# Redesigning a minibinder against Vibrio TabA

The target is the toxin-antitoxin biofilm protein TabA from Vibrio.

Target sequence: MYIGNVNELSFTQVLHPKIREIFSTVQACLETSTAEGRYEVEGDNAFFMVVSDHTHPGDERIPECHRQYLDIQWLLEGDESYGVGIETFQNIDDDQFDEKDIAFSRQVKDERYVTLSRGDFIVFYPGQPHRPLVAPHDMPGPIKKVIVKINKDILQ

Starting binder sequence: NKKLIKEMKKLLKRMKKLIKKAEKRGFDTKRYKDLEKEFKDYLEYYEENGDDDDDGFSPKGYSNDDYIFFKKTYSVKALVIKLAEKLKQLEKQQ

Structure prediction before any mutation:
Amino acid sequence: MYIGNVNELSFTQVLHPKIREIFSTVQACLETSTAEGRYEVEGDNAFFMVVSDHTHPGDERIPECHRQYLDIQWLLEGDESYGVGIETFQNIDDDQFDEKDIAFSRQVKDERYVTLSRGDFIVFYPGQPHRPLVAPHDMPGPIKKVIVKINKDILQ
Amino acid sequence: NKKLIKEMKKLLKRMKKLIKKAEKRGFDTKRYKDLEKEFKDYLEYYEENGDDDDDGFSPKGYSNDDYIFFKKTYSVKALVIKLAEKLKQLEKQQ
């Protein structure tokens, strides 16, 4: 897991150069438009989505993880909390890795919460549990964010 | 796609039944009713505006609407589980 802000990118030097390149391209695209949609950066290996959604109390959200794609979530508007696990799921309740690159579990070992505001982004590594769309301070609200997907195979 | 629509319809039917049971027990269901209406309205939107894609959601070939709808089916699933567990706890207290 990596947490940063788009106005302070000097710490991203520890990230794989390809991640930095792709995220820079995404930022350049968003300078011209924040229209909702799916956009390709490098075919199916790297793409992003601009989405609007709403946060909910954490007990209304289910934790998830991905097997193949690294997941960057960049907050454009509103506030979003994430439950985060350091260890992989000990028990998977719904395994859809082959079909959808996603699995769900109701339990995250030693779950911790991180809150993102406008301009913040978080990088979830493949296999890392996260509970998205949790309402900060239990106060539901609207959000707009960018979701960047990077196939781990191009990060070799 | 047709599988996600069918699953959402089943989940909303289950949610509606659980809400009715909770009302009979005197549980405040206003939030659950508001959420059921929100998800039902989105299901109707998705049925009218979705296309007939391949089976299942995947990183390849999905729209934002497909992504959002898939995530909403899991939101409804979480609410159904939560409400069912609350009703189970209320039965034990009687």

Every structure and effect described here comes from computational prediction, with nothing measured in a lab.

Round 1. The mutation is leucine in place of Ile81, a residue in the binder's third helix that grazes the target's Arg106. The prediction shows no real change from the running best, here the starting design. Leucine rests more fully against Arg106, apparently to little benefit, so Ile81 stays.

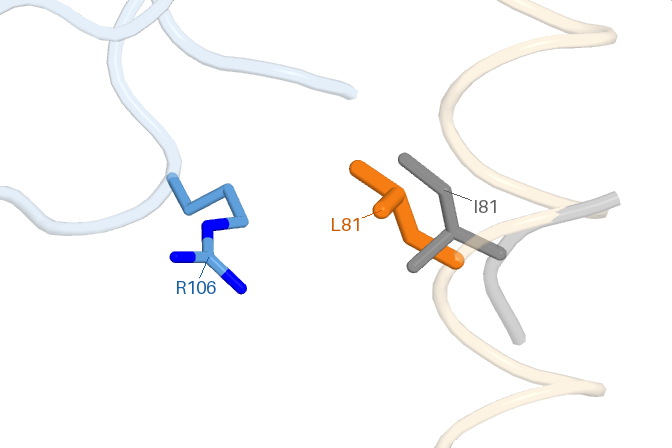
Leucine in place of Ile81 beside Arg106, with the old side chain gray, the new one orange and target residues blue. Throughout, dashed lines are the polar contacts of just the one model drawn; the text goes by what most predictions agree on, which may be fewer bonds.

Round 2. Alanine goes in place of Leu4, serine in place of Asn64 and glutamate in place of Lys71. Leu4, in the first helix, has no lasting target contact. In the third helix, Asn64 touches the target's Gly37 and hydrogen-bonds to its Val50 backbone, while Lys71 pairs with its Glu64. Together, the mutations are expected to leave binding about unchanged, and none is kept. Serine retains only the Gly37 contact. Glu71 pairs with the target's Arg61 but lies near its like-charged Glu64, so gains and losses may cancel.

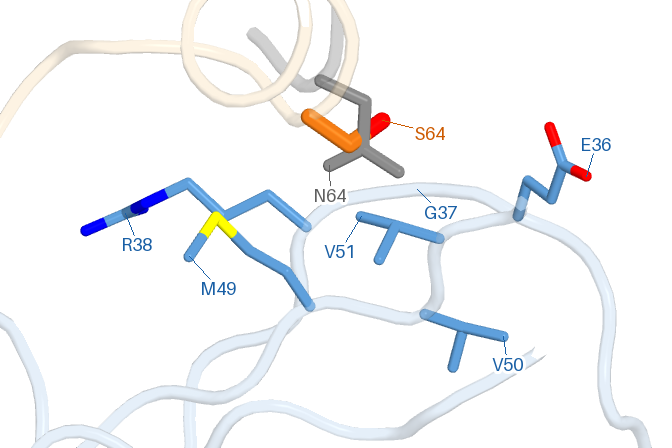
Serine in place of Asn64, with target residues including Gly37 and Val50.

Round 3. Asparagine goes in place of Phe70, whose ring extends from the third helix against the target's Lys100, Ile102 and Phe104. The predicted effect on binding is negative, so Phe70 stays. Asparagine still touches Lys100 and hydrogen-bonds to the target's Gln96, but loses Ile102 and Phe104. A hydrogen bond seems poor compensation for uncovering that greasy patch.

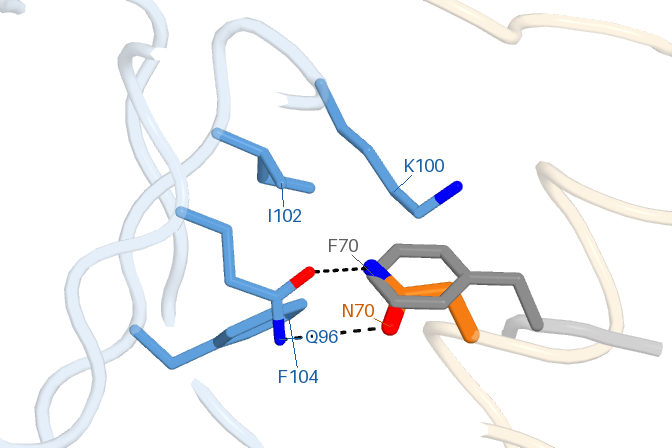
Asparagine in place of Phe70, with the target's Gln96, Lys100, Ile102 and Phe104.

Round 4. This round puts isoleucine in place of Arg31, lysine in place of Pro59 and asparagine in place of Lys60. From the second helix, Arg31 bonds with the target's His56 and Glu60. In the binder's loop, Pro59 meets the target's Arg38, Tyr69, Lys100 and Asp101, and Lys60 touches its Asp44. The prediction is a large regression from the running best, and the set is dropped. The variant cannot be placed reliably on the target. Losing a salt bridge or a loop-stiffening proline could matter, but the effects cannot be separated.

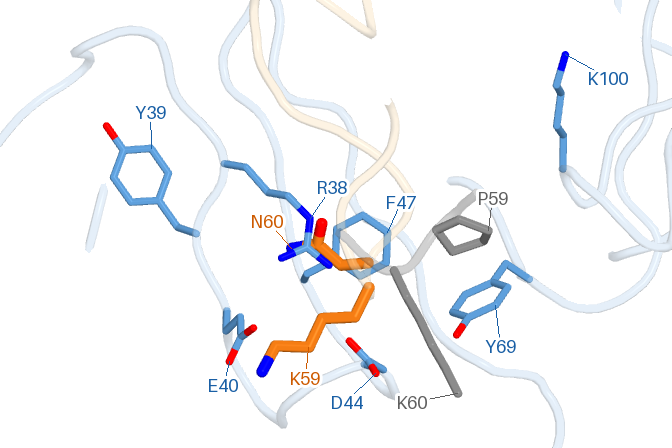
Lysine in place of Pro59 and asparagine in place of Lys60, overlaid on the earlier pose near the target's Arg38, Asp44, Tyr69 and Lys100.

Round 5. Methionine goes in place of Leu79, which lies on the third helix against the target's Glu60. Binding is expected to stay about the same, and Leu79 remains. Methionine makes the same contact, suggesting that either nonpolar chain can cover the carbon stem of that glutamate.

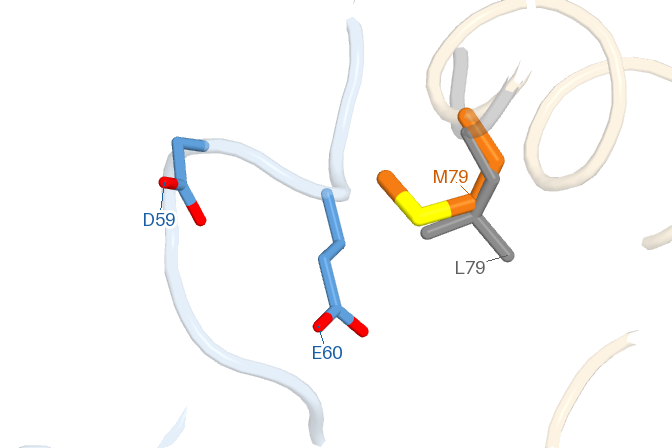
Methionine in place of Leu79, beside the target's Asp59 and Glu60.

Round 6. Next is arginine in place of Phe70, the ring against the target's Lys100, Ile102 and Phe104. The modelled effect on binding is negative, and the mutation is discarded. Arginine keeps only Lys100, bringing one positive charge close to another. Repulsion may contribute, but the loss it shares with asparagine is the nonpolar contact with Ile102 and Phe104.

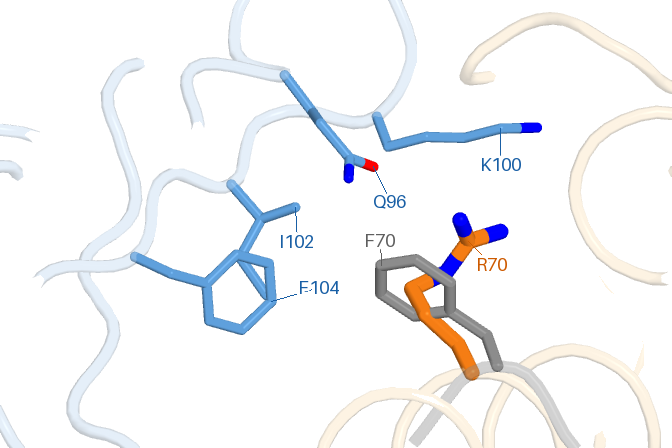
Arginine in place of Phe70, with the target's Gln96, Lys100, Ile102 and Phe104.

Round 7. Glutamate goes in place of Lys72, a third-helix residue that forms a salt bridge with the target's Asp53. The prediction is a regression from the running best, so Lys72 stays. Two acids now face each other, which probably outweighs a new salt bridge between the binder's Lys60 and the target's Asp44.

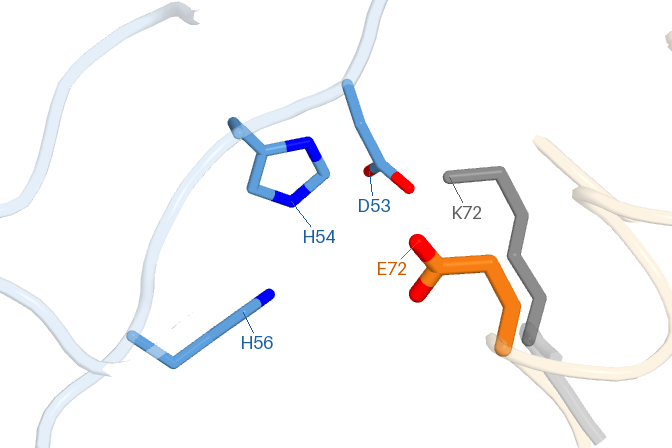
Glutamate in place of Lys72, near the target's Asp53, His54 and His56.

Round 8. Phenylalanine goes in place of Asn64, which touches the target's Gly37 and bonds to its Val50 backbone. The mutation is predicted to strengthen binding, and it joins the running best. The hydrogen bond goes, but the ring spreads across the target's Glu36, Gly37, Arg38, Met49 and Val51. Glycine's lack of a side chain leaves room beside nonpolar strand residues, and a broad ring likely covers this surface better than asparagine or serine.

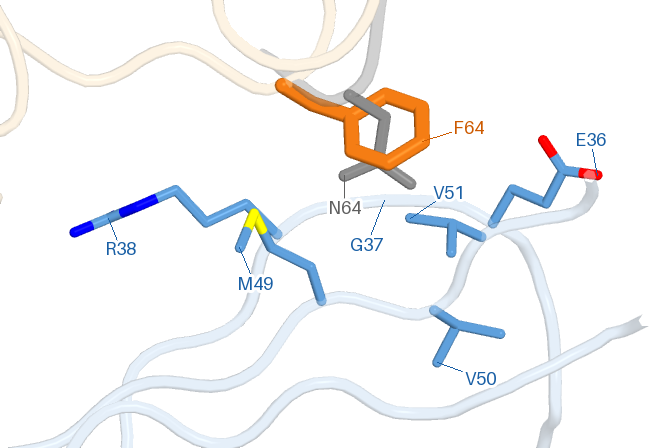
Phenylalanine in place of Asn64, with the target's Glu36, Gly37, Arg38, Met49, Val50 and Val51.

Round 9. Isoleucine goes in place of Tyr62, a loop residue resting on the target's Phe47 and Met49. The computed effect on binding is roughly neutral, and Tyr62 is retained. Isoleucine leans on the target's Lys100 instead, while the binder's Tyr32 picks up the target's Glu60. The loop seems able to accommodate another nonpolar side chain here.

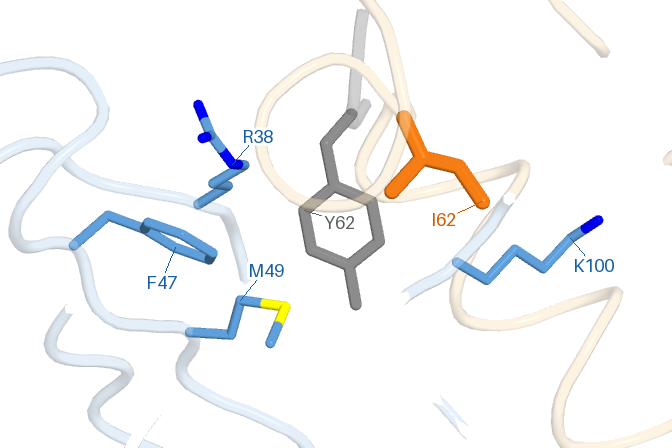
Isoleucine in place of Tyr62, with the target's Arg38, Phe47, Met49 and Lys100.

Round 10. Serine goes in place of Ile81, which only brushes the target's Ile62 and Arg106. The prediction is essentially no change from the running best, so Ile81 stays. Serine just reaches Arg106. With both leucine and serine tolerated, this position probably contributes little.

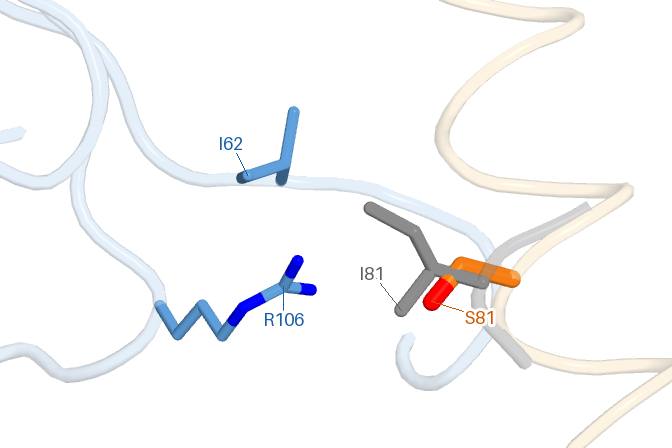
Serine in place of Ile81, near the target's Ile62 and Arg106.

Round 11. Glutamate goes in place of Phe70, which now contacts the target's Gln96 as well as Lys100, Ile102 and Phe104. This is expected to weaken binding greatly, and it is not kept. No dependable bound arrangement emerges. Although glutamate could in principle pair with Lys100, the site appears to need nonpolar bulk more than a matching charge.

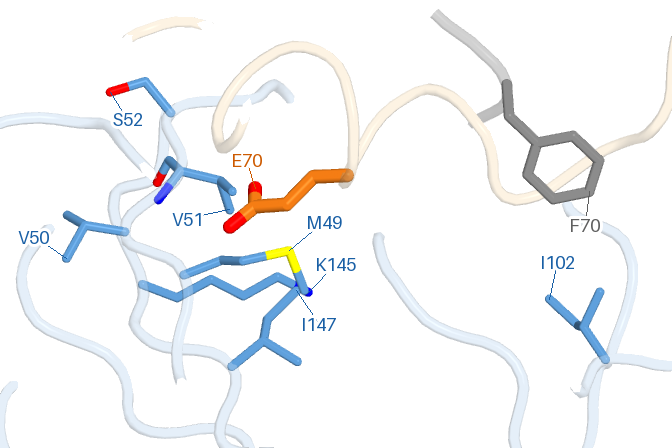
Glutamate in place of Phe70, overlaid on the earlier pose with target residues including Met49, Ile102, Lys145 and Ile147.

Round 12. Arginine goes in place of Lys71, the salt-bridge partner of the target's Glu64. The predicted effect on binding is positive, and Arg71 is carried forward. It keeps the bridge while approaching the target's like-charged Arg61. Arginine's broad charged tip may engage Glu64 better, but the contacts alone do not explain the gain.

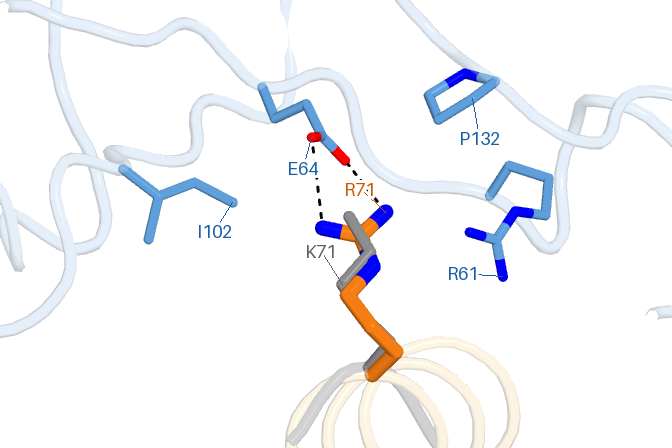
Arginine in place of Lys71, with the target's Arg61, Glu64, Ile102 and Pro132.

Round 13. This round combines histidine in place of Tyr62, alanine in place of Tyr67 and tyrosine in place of Leu79. Tyr62 lies against the target's Arg38, Phe47 and Met49, while on the third helix Tyr67 covers its Met49 and Leu79 its Glu60. The prediction is a steep regression from the running best, and all are discarded. The binder's position becomes uncertain. Removing both tyrosines from around Met49 is a plausible cause, though no mutation is tested alone.

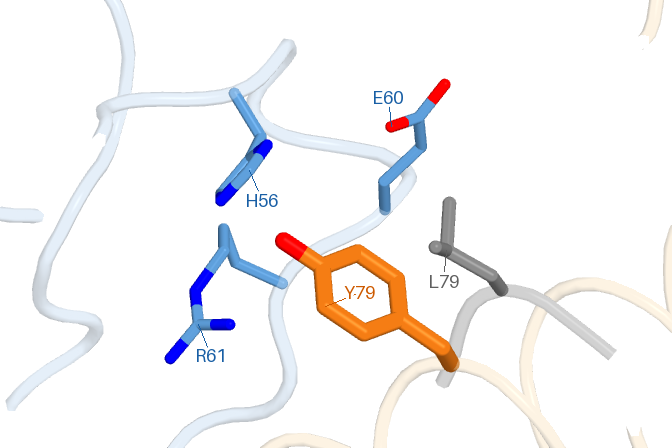
Tyrosine in place of Leu79, near the target's His56, Glu60 and Arg61.

Round 14. Aspartate goes in place of Glu38, lysine in place of Phe70 and isoleucine in place of Arg71. Glu38, in the second helix, skims the target's His54. Phe70 covers the target's patch around Ile102 and Phe104, and Arg71 pairs with its Glu64. The combination is predicted to weaken binding sharply and is dropped. Asp38 makes no lasting contact. Lys70 touches Ile102 and bonds to the target's Lys100 backbone but misses Phe104, and Ile71 cannot form the salt bridge. Both losses fit earlier rounds, though their shares are unknown.

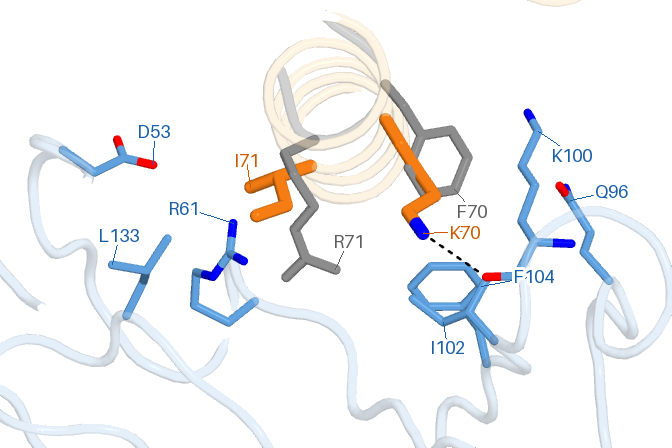
Lysine in place of Phe70 and isoleucine in place of Arg71, with target residues including Asp53, Lys100, Ile102, Phe104 and Leu133.

Round 15. Arginine goes in place of Tyr32, and glutamine in place of both Phe57 and Tyr62. From the second helix, Tyr32 hydrogen-bonds to the target's Glu60. In the loop, Phe57 touches the target's Lys100, and Tyr62 its Arg38, Phe47 and Met49. The modelled effect on binding is negative, so none is kept. Arg32 forms a salt bridge with Glu60, but Gln57 loses steady contact and Gln62 only grazes Arg38 and Lys100. The loop's reduced nonpolar contact may outweigh the new charge pair.

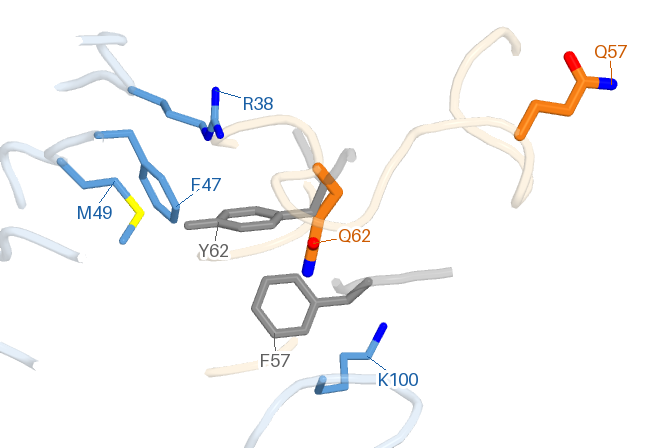
Glutamine in place of Tyr62 and Phe57, with the target's Arg38, Phe47, Met49 and Lys100.

Round 16. Tyrosine goes in place of Phe57, the loop ring against the target's Lys100. The prediction shows little change from the running best, and Phe57 stays. Tyrosine leaves Lys100 and brushes the target's Glu99, so this particular contact seems dispensable.

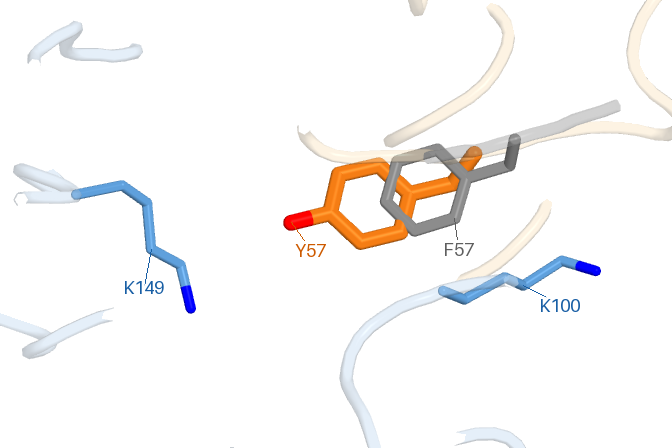
Tyrosine in place of Phe57, near the target's Lys100 and Lys149.

Round 17. Tyrosine goes in place of Arg31, which touches the target's Pro57 and forms a salt bridge with its Glu60. The mutation is expected to weaken binding substantially, so Arg31 remains. Tyrosine hydrogen-bonds to the target's His56 and rests on its Pro140, but cannot replace the charge pair. That loss is the likely cause, and it may also have contributed in round 4.

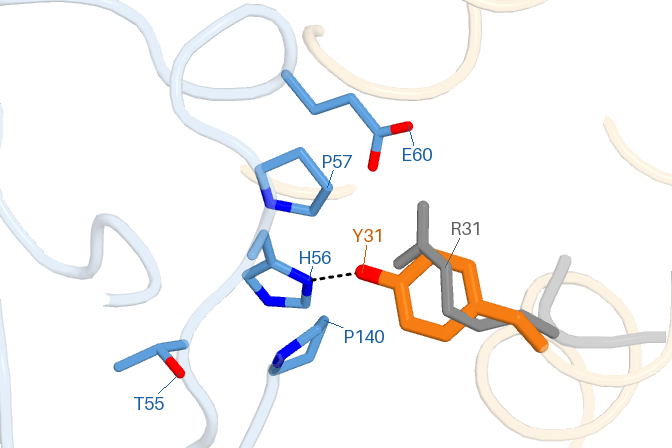
Tyrosine in place of Arg31, with target residues including His56, Pro57, Glu60 and Pro140.

Round 18. Along the third helix, glutamine goes in place of Tyr74, glycine in place of Ala78 and aspartate in place of Glu85. Tyr74 contacts the target's Ile62 and Phe104 and hydrogen-bonds to its Asp94. Ala78 also touches Ile62, and Glu85 pairs with the target's Arg106. The predicted effect on binding is positive, and all three are kept. Gln74 retains only Phe104, Gly78 makes glancing contacts and Asp85 preserves the salt bridge. Elsewhere, the binder's Lys77 gains the target's Ile62, and Arg31 bonds to its His56. Smaller side chains may let the helix settle differently, but no single mutation can be credited.

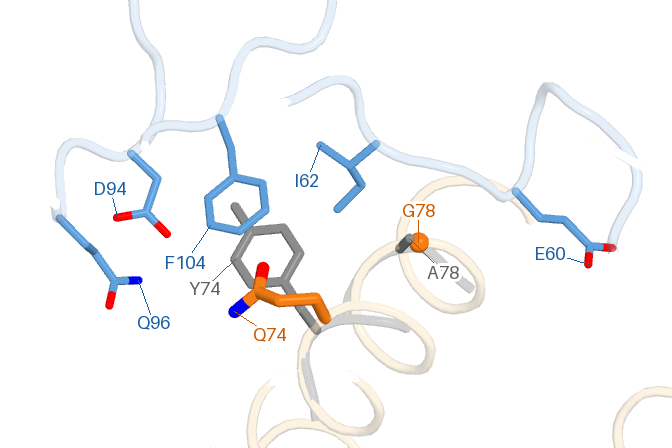
Glutamine in place of Tyr74 and glycine in place of Ala78, with the target's Glu60, Ile62, Asp94, Gln96 and Phe104.

The best design overall carries Phe64, Arg71, Gln74, Gly78 and Asp85. It is predicted to bind far better than the starting design, with a confidently modelled interface.

Final binder sequence: NKKLIKEMKKLLKRMKKLIKKAEKRGFDTKRYKDLEKEFKDYLEYYEENGDDDDDGFSPKGYSFDDYIFFRKTQSVKGLVIKLADKLKQLEKQQ

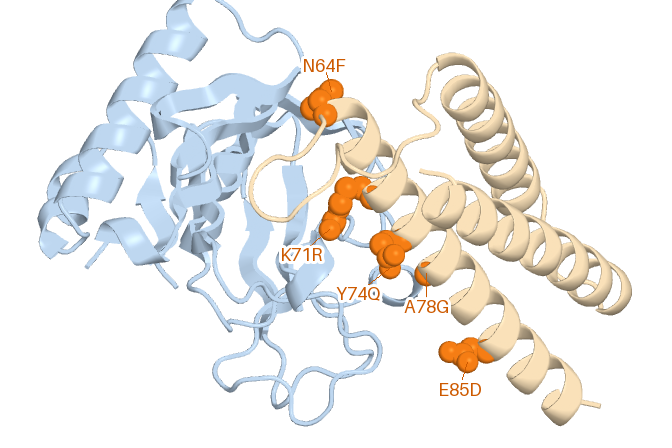
The whole final complex, with the target pale blue, the binder pale orange and side chains that differ from the start as orange spheres.

For TabA, the predictions favor a binder that lays aromatic rings on two patches. Phenylalanine at binder position 70 covers the target's Ile102 and Phe104, and every polar or charged substitute tried there fares worse. Phenylalanine at 64 covers the target's Gly37, Met49 and Val51. Nearby, the binder's Tyr62 and Tyr67 seem worth keeping, although isoleucine is tolerated at 62.

Around these rings, the predictions favor positive charges facing the target's acids: arginine at binder position 31 for Glu60, arginine at 71 for Glu64 and, judging from round 7, lysine at 72 for Asp53. Smaller residues at 74, 78 and 85 are favored only as a set, while 57, 79 and 81 accept the single substitutions tried. The changes to avoid are trading the ring at 70 for a polar group, removing the charge at 31, placing an acid at 72 and stripping several nonpolar contacts from the loop and its neighbors at once.